The target was the HicB family antitoxin of a Campylobacter toxin-antitoxin system.

Target sequence: MKDLEYYLNLPYKIEIEKIPENDGGGYCAMMPEFKGTALFWGDGKSEVEALKDLKLAFKSALTGLIESGKKIPEPKAKTDKTKSIAITLKQSVIDRIDRHAKELGISRSALIFKGMDSYLNNVMKA

Starting nanobody, numbered sequentially along the chain: QVQLQESGGGLVQPGGSLRLSCAASGFTFSSYAMSWVRQAPEKGLEWVSTILRSSGTTYYKDSVKGRFTVSRDNAKNTLYLQMNSLKPEDAAQYYCARAGPSKVALFGAGFDLRGQGTQVTVSS

Co-folded model of the target and the binder:
Amino acid sequence: MKDLEYYLNLPYKIEIEKIPENDGGGYCAMMPEFKGTALFWGDGKSEVEALKDLKLAFKSALTGLIESGKKIPEPKAKTDKTKSIAITLKQSVIDRIDRHAKELGISRSALIFKGMDSYLNNVMKA
Amino acid sequence: QVQLQESGGGLVQPGGSLRLSCAASGFTFSSYAMSWVRQAPEKGLEWVSTILRSSGTTYYKDSVKGRFTVSRDNAKNTLYLQMNSLKPEDAAQYYCARAGPSKVALFGAGFDLRGQGTQVTVSS
Repeated sequence: MKDLEYYLNLPYKIEIEKIPENDGGGYCAMMPEFKGTALFWGDGKSEVEALKDLKLAFKSALTGLIESGKKIPEPKAKTDKTKSIAITLKQSVIDRIDRHAKELGISRSALIFKGMDSYLNNVMKA
Repeated sequence: QVQLQESGGGLVQPGGSLRLSCAASGFTFSSYAMSWVRQAPEKGLEWVSTILRSSGTTYYKDSVKGRFTVSRDNAKNTLYLQMNSLKPEDAAQYYCARAGPSKVALFGAGFDLRGQGTQVTVSS
């Protein structure tokens, strides 16, 4: 049985829109995957306030949907598809990559990924 | 005092159109999301459409999307529902409703103010 915590941790899209000053200003937030199933929203004087307000309404809506036994939409899993890209590197760099990939028993693409992943994790931690 | 008054209902043939109006008084209309809900005989209250404080942010039940248009005029404290291509299943008492502080509208609930309604009848 899927419970409240299961849905709270799914990667639903959130849209935030600025409210025109003629309508009182501020921001409105909503979750488009729930159109047609349940209506809830947040609003506030800032994007952060609108998001916080939305999250409270989201919990309340989920509780009601679960208690009613209605089907709850799930976001489409962001497809982590492998895509081919073209990059241009100096031949000496390509040779270095291929030599080390062979030593590690992995593909050129796998080594490039490992290198980029390692760099991003180390740089972003700083 | 604090009131919502619907008007514009009536008898229409399938495929016809109606425009509902809802006059609000006694509260700051522009500060609230507003909804249309409806109730057919022996059925529960059904959410139809909502318009948030901005006149550009609208939501519709799937079965009315493309046929109904909700709008509001904050200067006139009035909510509207343009209903086109009406079907027999749209026949119901239509209510204008003010969204409550929870900002959730489920199964016709989540409103802290509702009018007396206006009847829409679609003859076959």

All structures and outcomes here came from computer predictions, and binding was never measured.

## Candidate 1: Y59I

The binder's Tyr59, in CDR2, lay against the target's Met30, Lys35 and Leu39. Swapping it for isoleucine left predicted affinity about the same. Ile59 touched only Leu39, suggesting that the other contacts added little. The starting design remained the incumbent, the best so far.

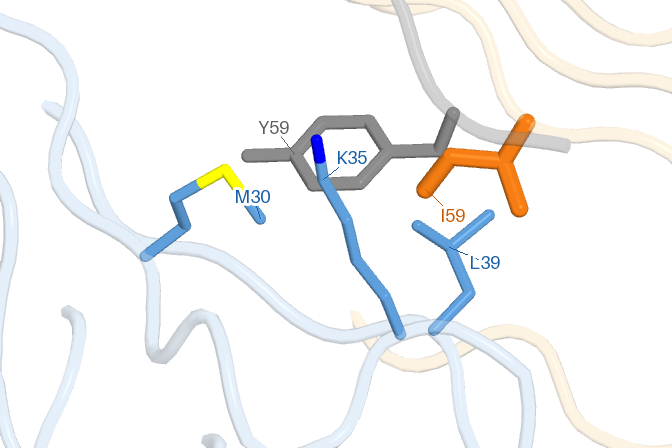
Y59I, with the old side chain in gray, the new one in orange, and target residues Met30, Lys35 and Leu39 in blue. Here and below, any dashes link polar atoms that lie close in one sampled model; the text counts only contacts that most of the models share.

## Candidate 2: V104I

Val104 in CDR3 rested on Ala57 and Ala61 of a target helix. Isoleucine made no real difference to predicted binding and was not kept. Its longer side chain met the target's Ser60 and Ala61, apparently an even trade.

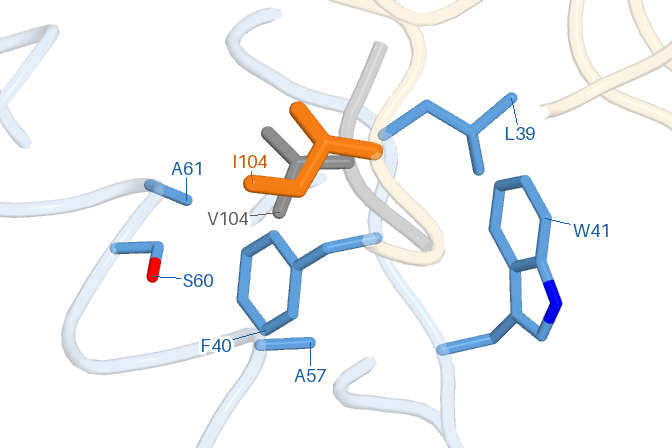
V104I beside target Ala57, Ser60 and Ala61.

## Candidate 3: Y59M

Methionine replaced the Tyr59 ring that touched the target's Met30, Lys35 and Leu39. Predicted affinity held steady, and the incumbent stayed. Met59 reached Met30 and Leu39, so a flexible hydrophobic chain seemed able to stand in for the ring.

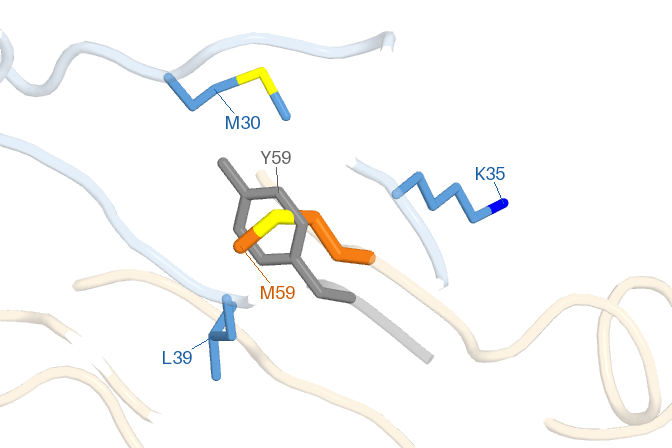
Y59M with target Met30, Lys35 and Leu39.

## Candidate 4: R53K

Arg53 in CDR2 leaned on the target's Ile19. Lysine was predicted to improve binding, and this candidate became the incumbent. Lys53 formed a salt bridge with target Asp43, while the binder's Ser55 gained hydrogen bonds to target Asp23. These polar gains probably outweighed the packing lost at Ile19 and, elsewhere, at the target's Cys28 and Ser68.

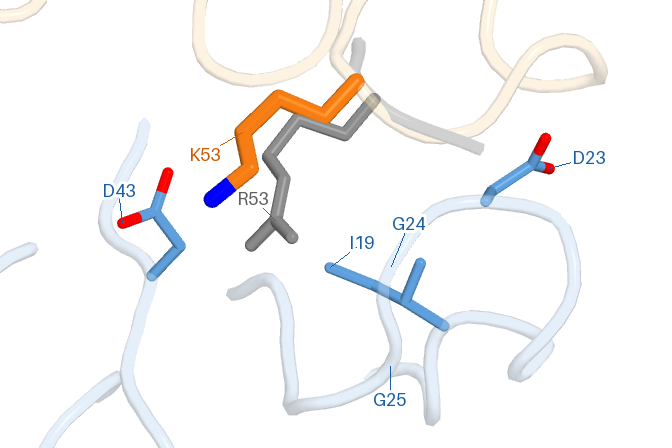
R53K among target Ile19, Asp23 and Asp43.

## Candidate 5: K103L

Lys103 in CDR3 formed salt bridges with the target's Asp43 and Asp53, and met its Trp41 through both packing and backbone hydrogen bonding. Leucine was predicted to diminish binding sharply and was rejected. The binder could no longer be placed reliably. Leucine is hydrophobic like the stem of lysine but lacks the charged tip, the likely reason for the loss.

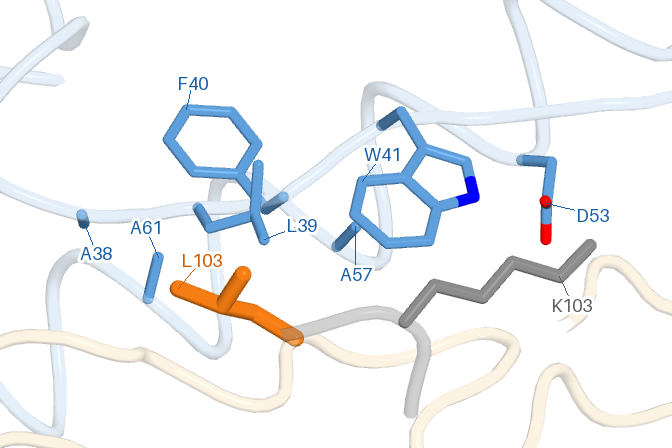
K103L near target Trp41, Asp53 and Ala57.

## Candidate 6: S55G

Ser55 in CDR2 hydrogen-bonded to Asp23 in a target loop. With glycine, predicted affinity was lower, so serine stayed. Gly55 made no lasting contact, and new packing by the binder's Leu52 and Ser54 apparently could not replace the hydrogen bonds.

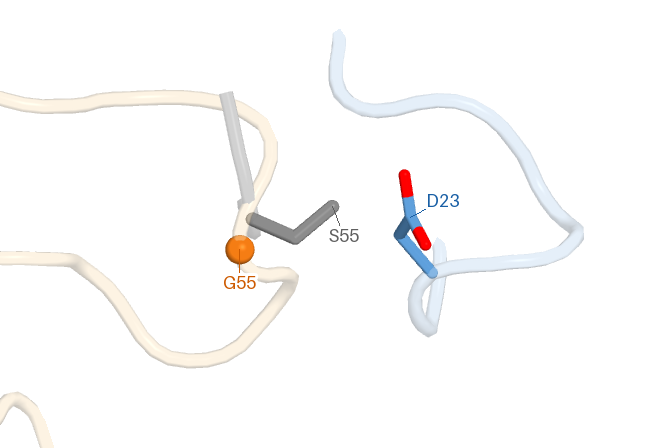
S55G next to target Asp23.

## Candidate 7: Y59V

In this incumbent, Tyr59 touched only the target's Leu39. Valine was predicted to impair binding and was dropped. Val59 still touched Leu39, so the contacts did not explain the loss. Valine may have been too small, although the larger isoleucine and methionine were tested before R53K.

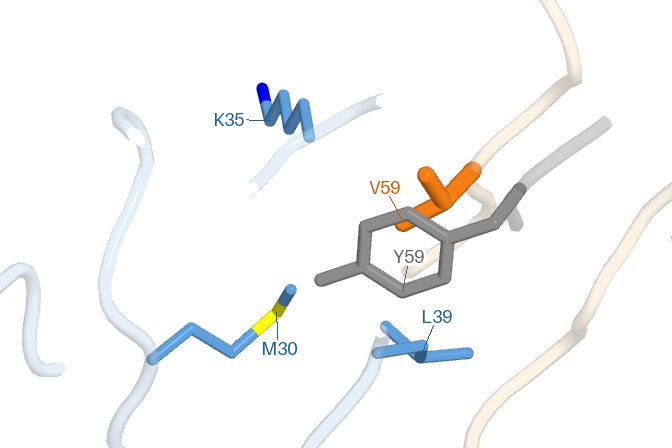
Y59V facing target Met30, Lys35 and Leu39.

## Candidate 8: S55G+G56K+P101S+G108L

Ser55 hydrogen-bonded to target Asp23, whereas Gly56 in CDR2 and Pro101 and Gly108 in CDR3 had no stable target partners. Predicted affinity was far lower after these swaps, and none was kept. No dependable binding arrangement emerged. S55G had been unfavorable alone, and exchanging glycines and a proline could have reshaped the loops, but no single swap could be blamed for the whole loss.

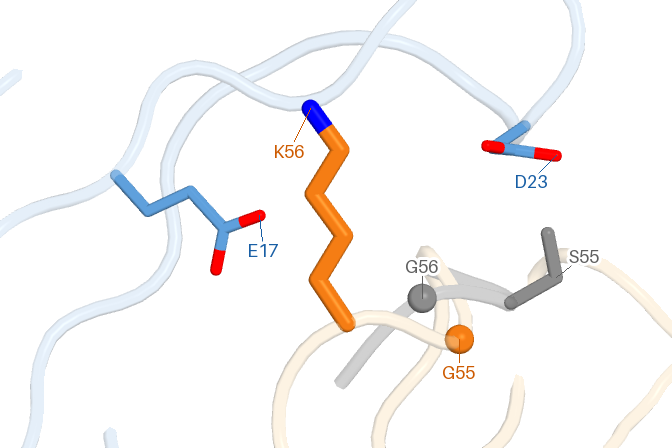
The S55G+G56K swaps with target Glu17 and Asp23.

## Candidate 9: K53R+T57N+L106Q+F111Y

In CDR2, Lys53 paired with target Asp43, and Thr57 grazed target Glu17. In CDR3, Leu106 lay against the target's Ala38, Gly64 and Leu65, while Phe111 had no regular contact. Together the swaps were predicted to boost binding, and all passed into the new incumbent.

Arg53 returned to target Ile19 and hydrogen-bonded to the backbone of target Gly25. Asn57 hydrogen-bonded to Glu17, Gln106 did so to the backbone of target Leu39, and Tyr111 remained unengaged. The new bonds plausibly offset the lost salt bridge, though this candidate could not separate their effects.

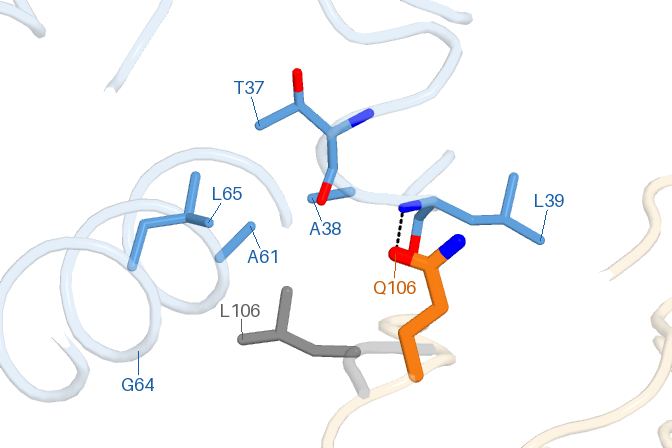
L106Q amid target Ala38, Leu39, Gly64 and Leu65.

## Candidate 10: R53K+A99V+S102N+Q106G

Arg53 contacted the target's Ile19 and Gly25. In CDR3, Ala99 touched target Trp41, Ser102 brushed target Ala57, and Gln106 held target Ala38 and Leu39. The combination left predicted binding essentially unchanged and was not adopted.

Lys53 regained the Asp43 salt bridge, Val99 stayed on Trp41, and Asn102 and Gly106 made only glancing contacts. Gains may have masked the cost of removing the glutamine.

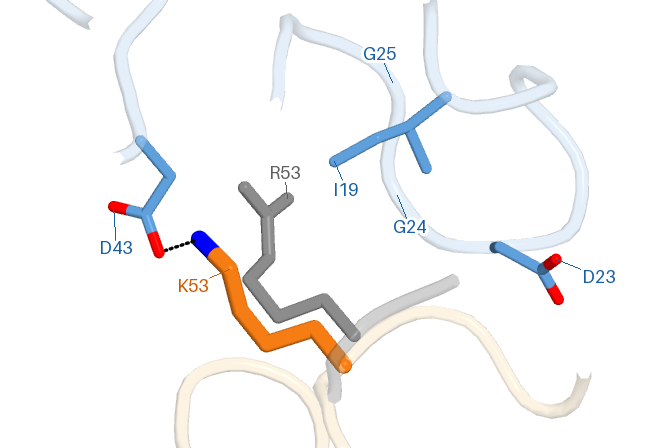
R53K with target Ile19, Gly25 and Asp43.

## Candidate 11: V104W

The binder's Val104 now sat against Ala57, Ser60 and Ala61 of the target helix. Tryptophan was predicted to impair binding severely, so valine stayed. The model found no trustworthy placement for this candidate. A site that accepted valine or isoleucine probably lacked room for a double ring.

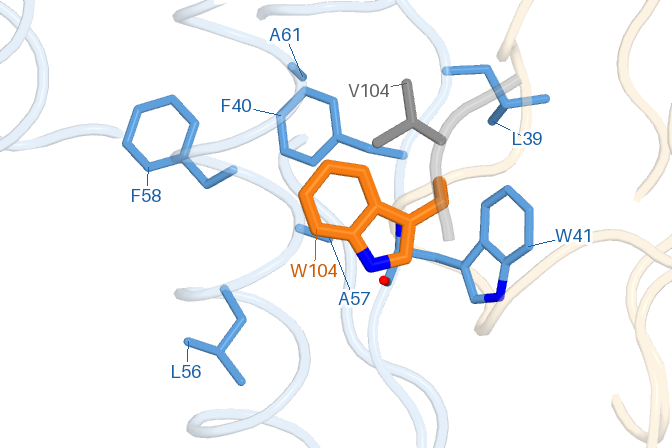
V104W laid onto the incumbent's pose, near target Phe40, Ala57 and Ala61.

## Candidate 12: K103F

Phenylalanine replaced Lys103, which still engaged the target's Trp41, Asp43 and Asp53. Predicted affinity was much lower, and the swap was discarded. Phe103 touched Trp41 but lost the salt bridges and backbone hydrogen bonding, and a new bridge from the binder's Arg53 to Asp43 did not compensate. As with leucine, hydrophobic packing seemed no substitute for positive charge.

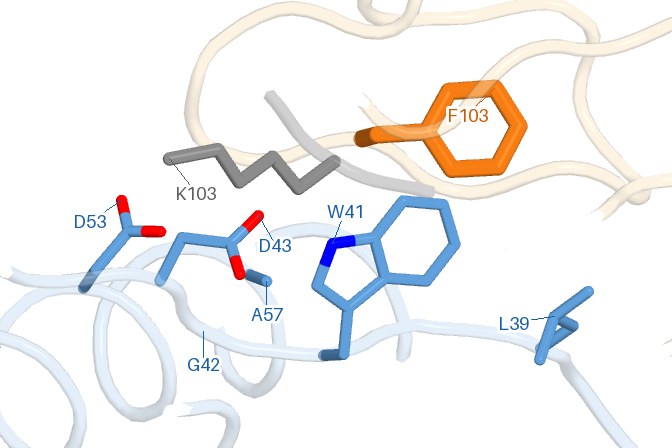
K103F beside target Trp41, Asp43 and Asp53.

## Candidate 13: G108P

Gly108 in CDR3 had no persistent contact with the target. Proline was predicted to boost binding greatly, giving a new incumbent. Pro108 had no such contact either, but the binder's Ser55 regained a hydrogen bond to target Asp23, and its Lys65 no longer sat near the like-charged target Lys35. Because proline restricts a backbone that glycine leaves flexible, it may have held CDR3 in a shape suited to the target.

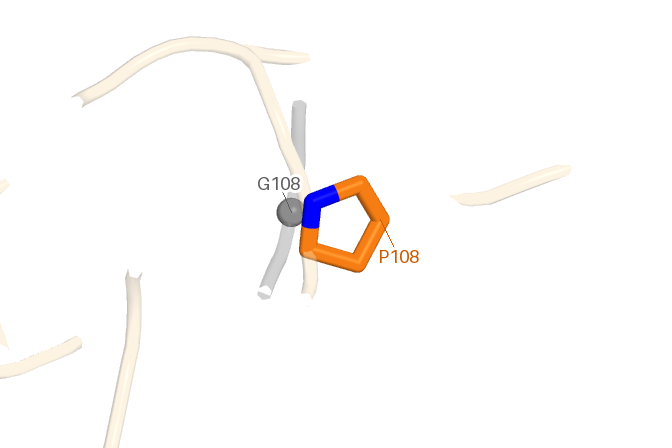
G108P, with no target residue close enough to be drawn.

## Candidate 14: Q106L

Gln106 rested on target Ala38 and hydrogen-bonded to the backbone of target Leu39. Restoring the original leucine was predicted to diminish binding, so glutamine stayed. Leu106 found no steady partner, and the binder's Tyr59, Val104 and Phe107 each lost some packing. The glutamine's hydrogen bond probably helped seat the loop.

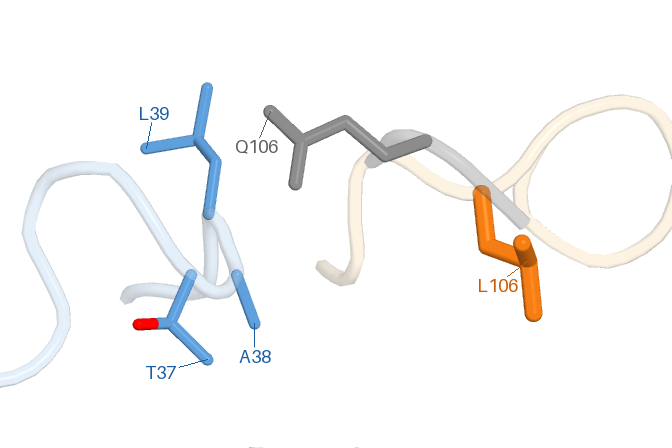
Q106L alongside target Thr37, Ala38 and Leu39.

## Candidate 15: R53I

Arg53 lay on target Ile19 and hydrogen-bonded to the backbone of target Gly25. With isoleucine, predicted affinity was far lower, and the incumbent stood. Ile53 touched the target's Ile19 and Asp43 but could offer neither arginine's hydrogen bond nor lysine's salt bridge. A nonpolar group likely suited this acidic neighborhood poorly.

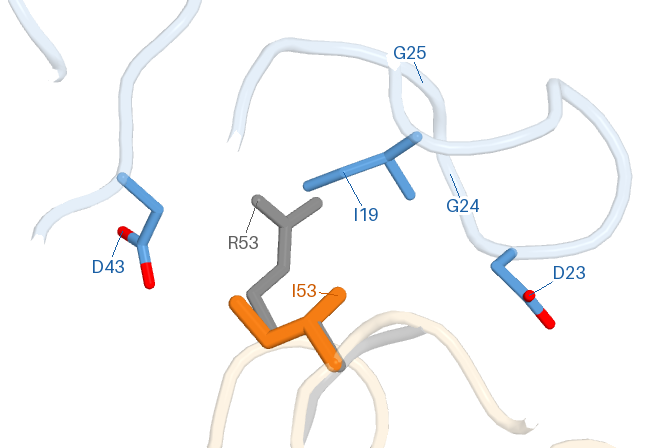
R53I near target Ile19, Gly25 and Asp43.

## Candidate 16: Q106F

Phenylalanine replaced Gln106, the partner of target Ala38 and the Leu39 backbone. The swap was predicted to impair binding and was not kept. Phe106 spread across the target's Thr37, Ala38 and Leu39 without the hydrogen bond, while the binder's Arg53 and Ser55 also lost contacts. Broader packing apparently did not repay those losses.

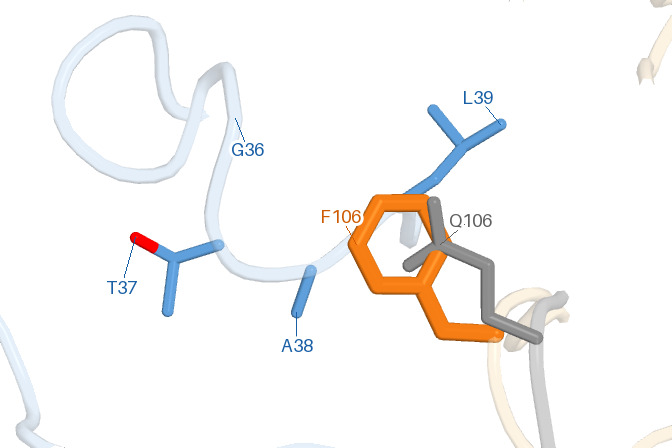
Q106F against target Thr37, Ala38 and Leu39.

## What the predictions favored

The best design was candidate 13, which differed from the start by T57N+L106Q+G108P+F111Y and had a far higher predicted affinity.

Final sequence: QVQLQESGGGLVQPGGSLRLSCAASGFTFSSYAMSWVRQAPEKGLEWVSTILRSSGNTYYKDSVKGRFTVSRDNAKNTLYLQMNSLKPEDAAQYYCARAGPSKVAQFPAGYDLRGQGTQVTVSS

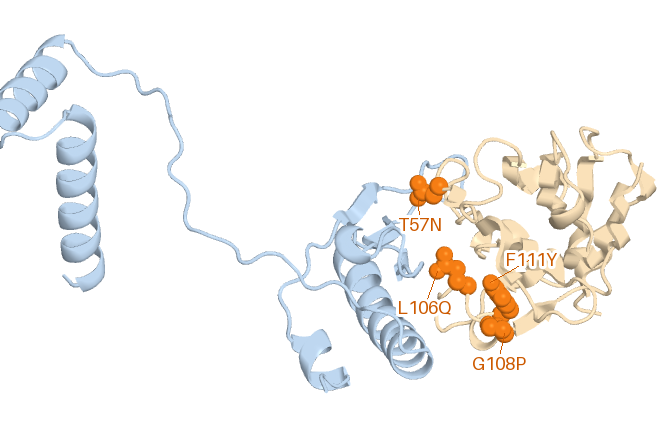
The final complex, with the target in pale blue, the binder in pale orange and side chains that differ from the start as orange spheres.

The predictions favored a CDR3 whose Lys103 and Ala105 paired backbone to backbone with the target's Trp41 and Leu39. That loop did best with a positive charge at 103 for target Asp43 and Asp53, a modest aliphatic side chain at 104 against the helix, a hydrogen-bonding glutamine at 106, and proline at 108, probably for stiffness.

In CDR2, they favored arginine or lysine at 53, serine at 55 for target Asp23, and a hydrophobic side chain larger than valine at 59 for target Leu39. The binder's Asn57 and Tyr111 were never tested alone, so their value stayed uncertain. The choices to avoid were hydrophobic residues at 53 or 103, a bulky ring at 104, leucine or phenylalanine at 106, and glycine at 55.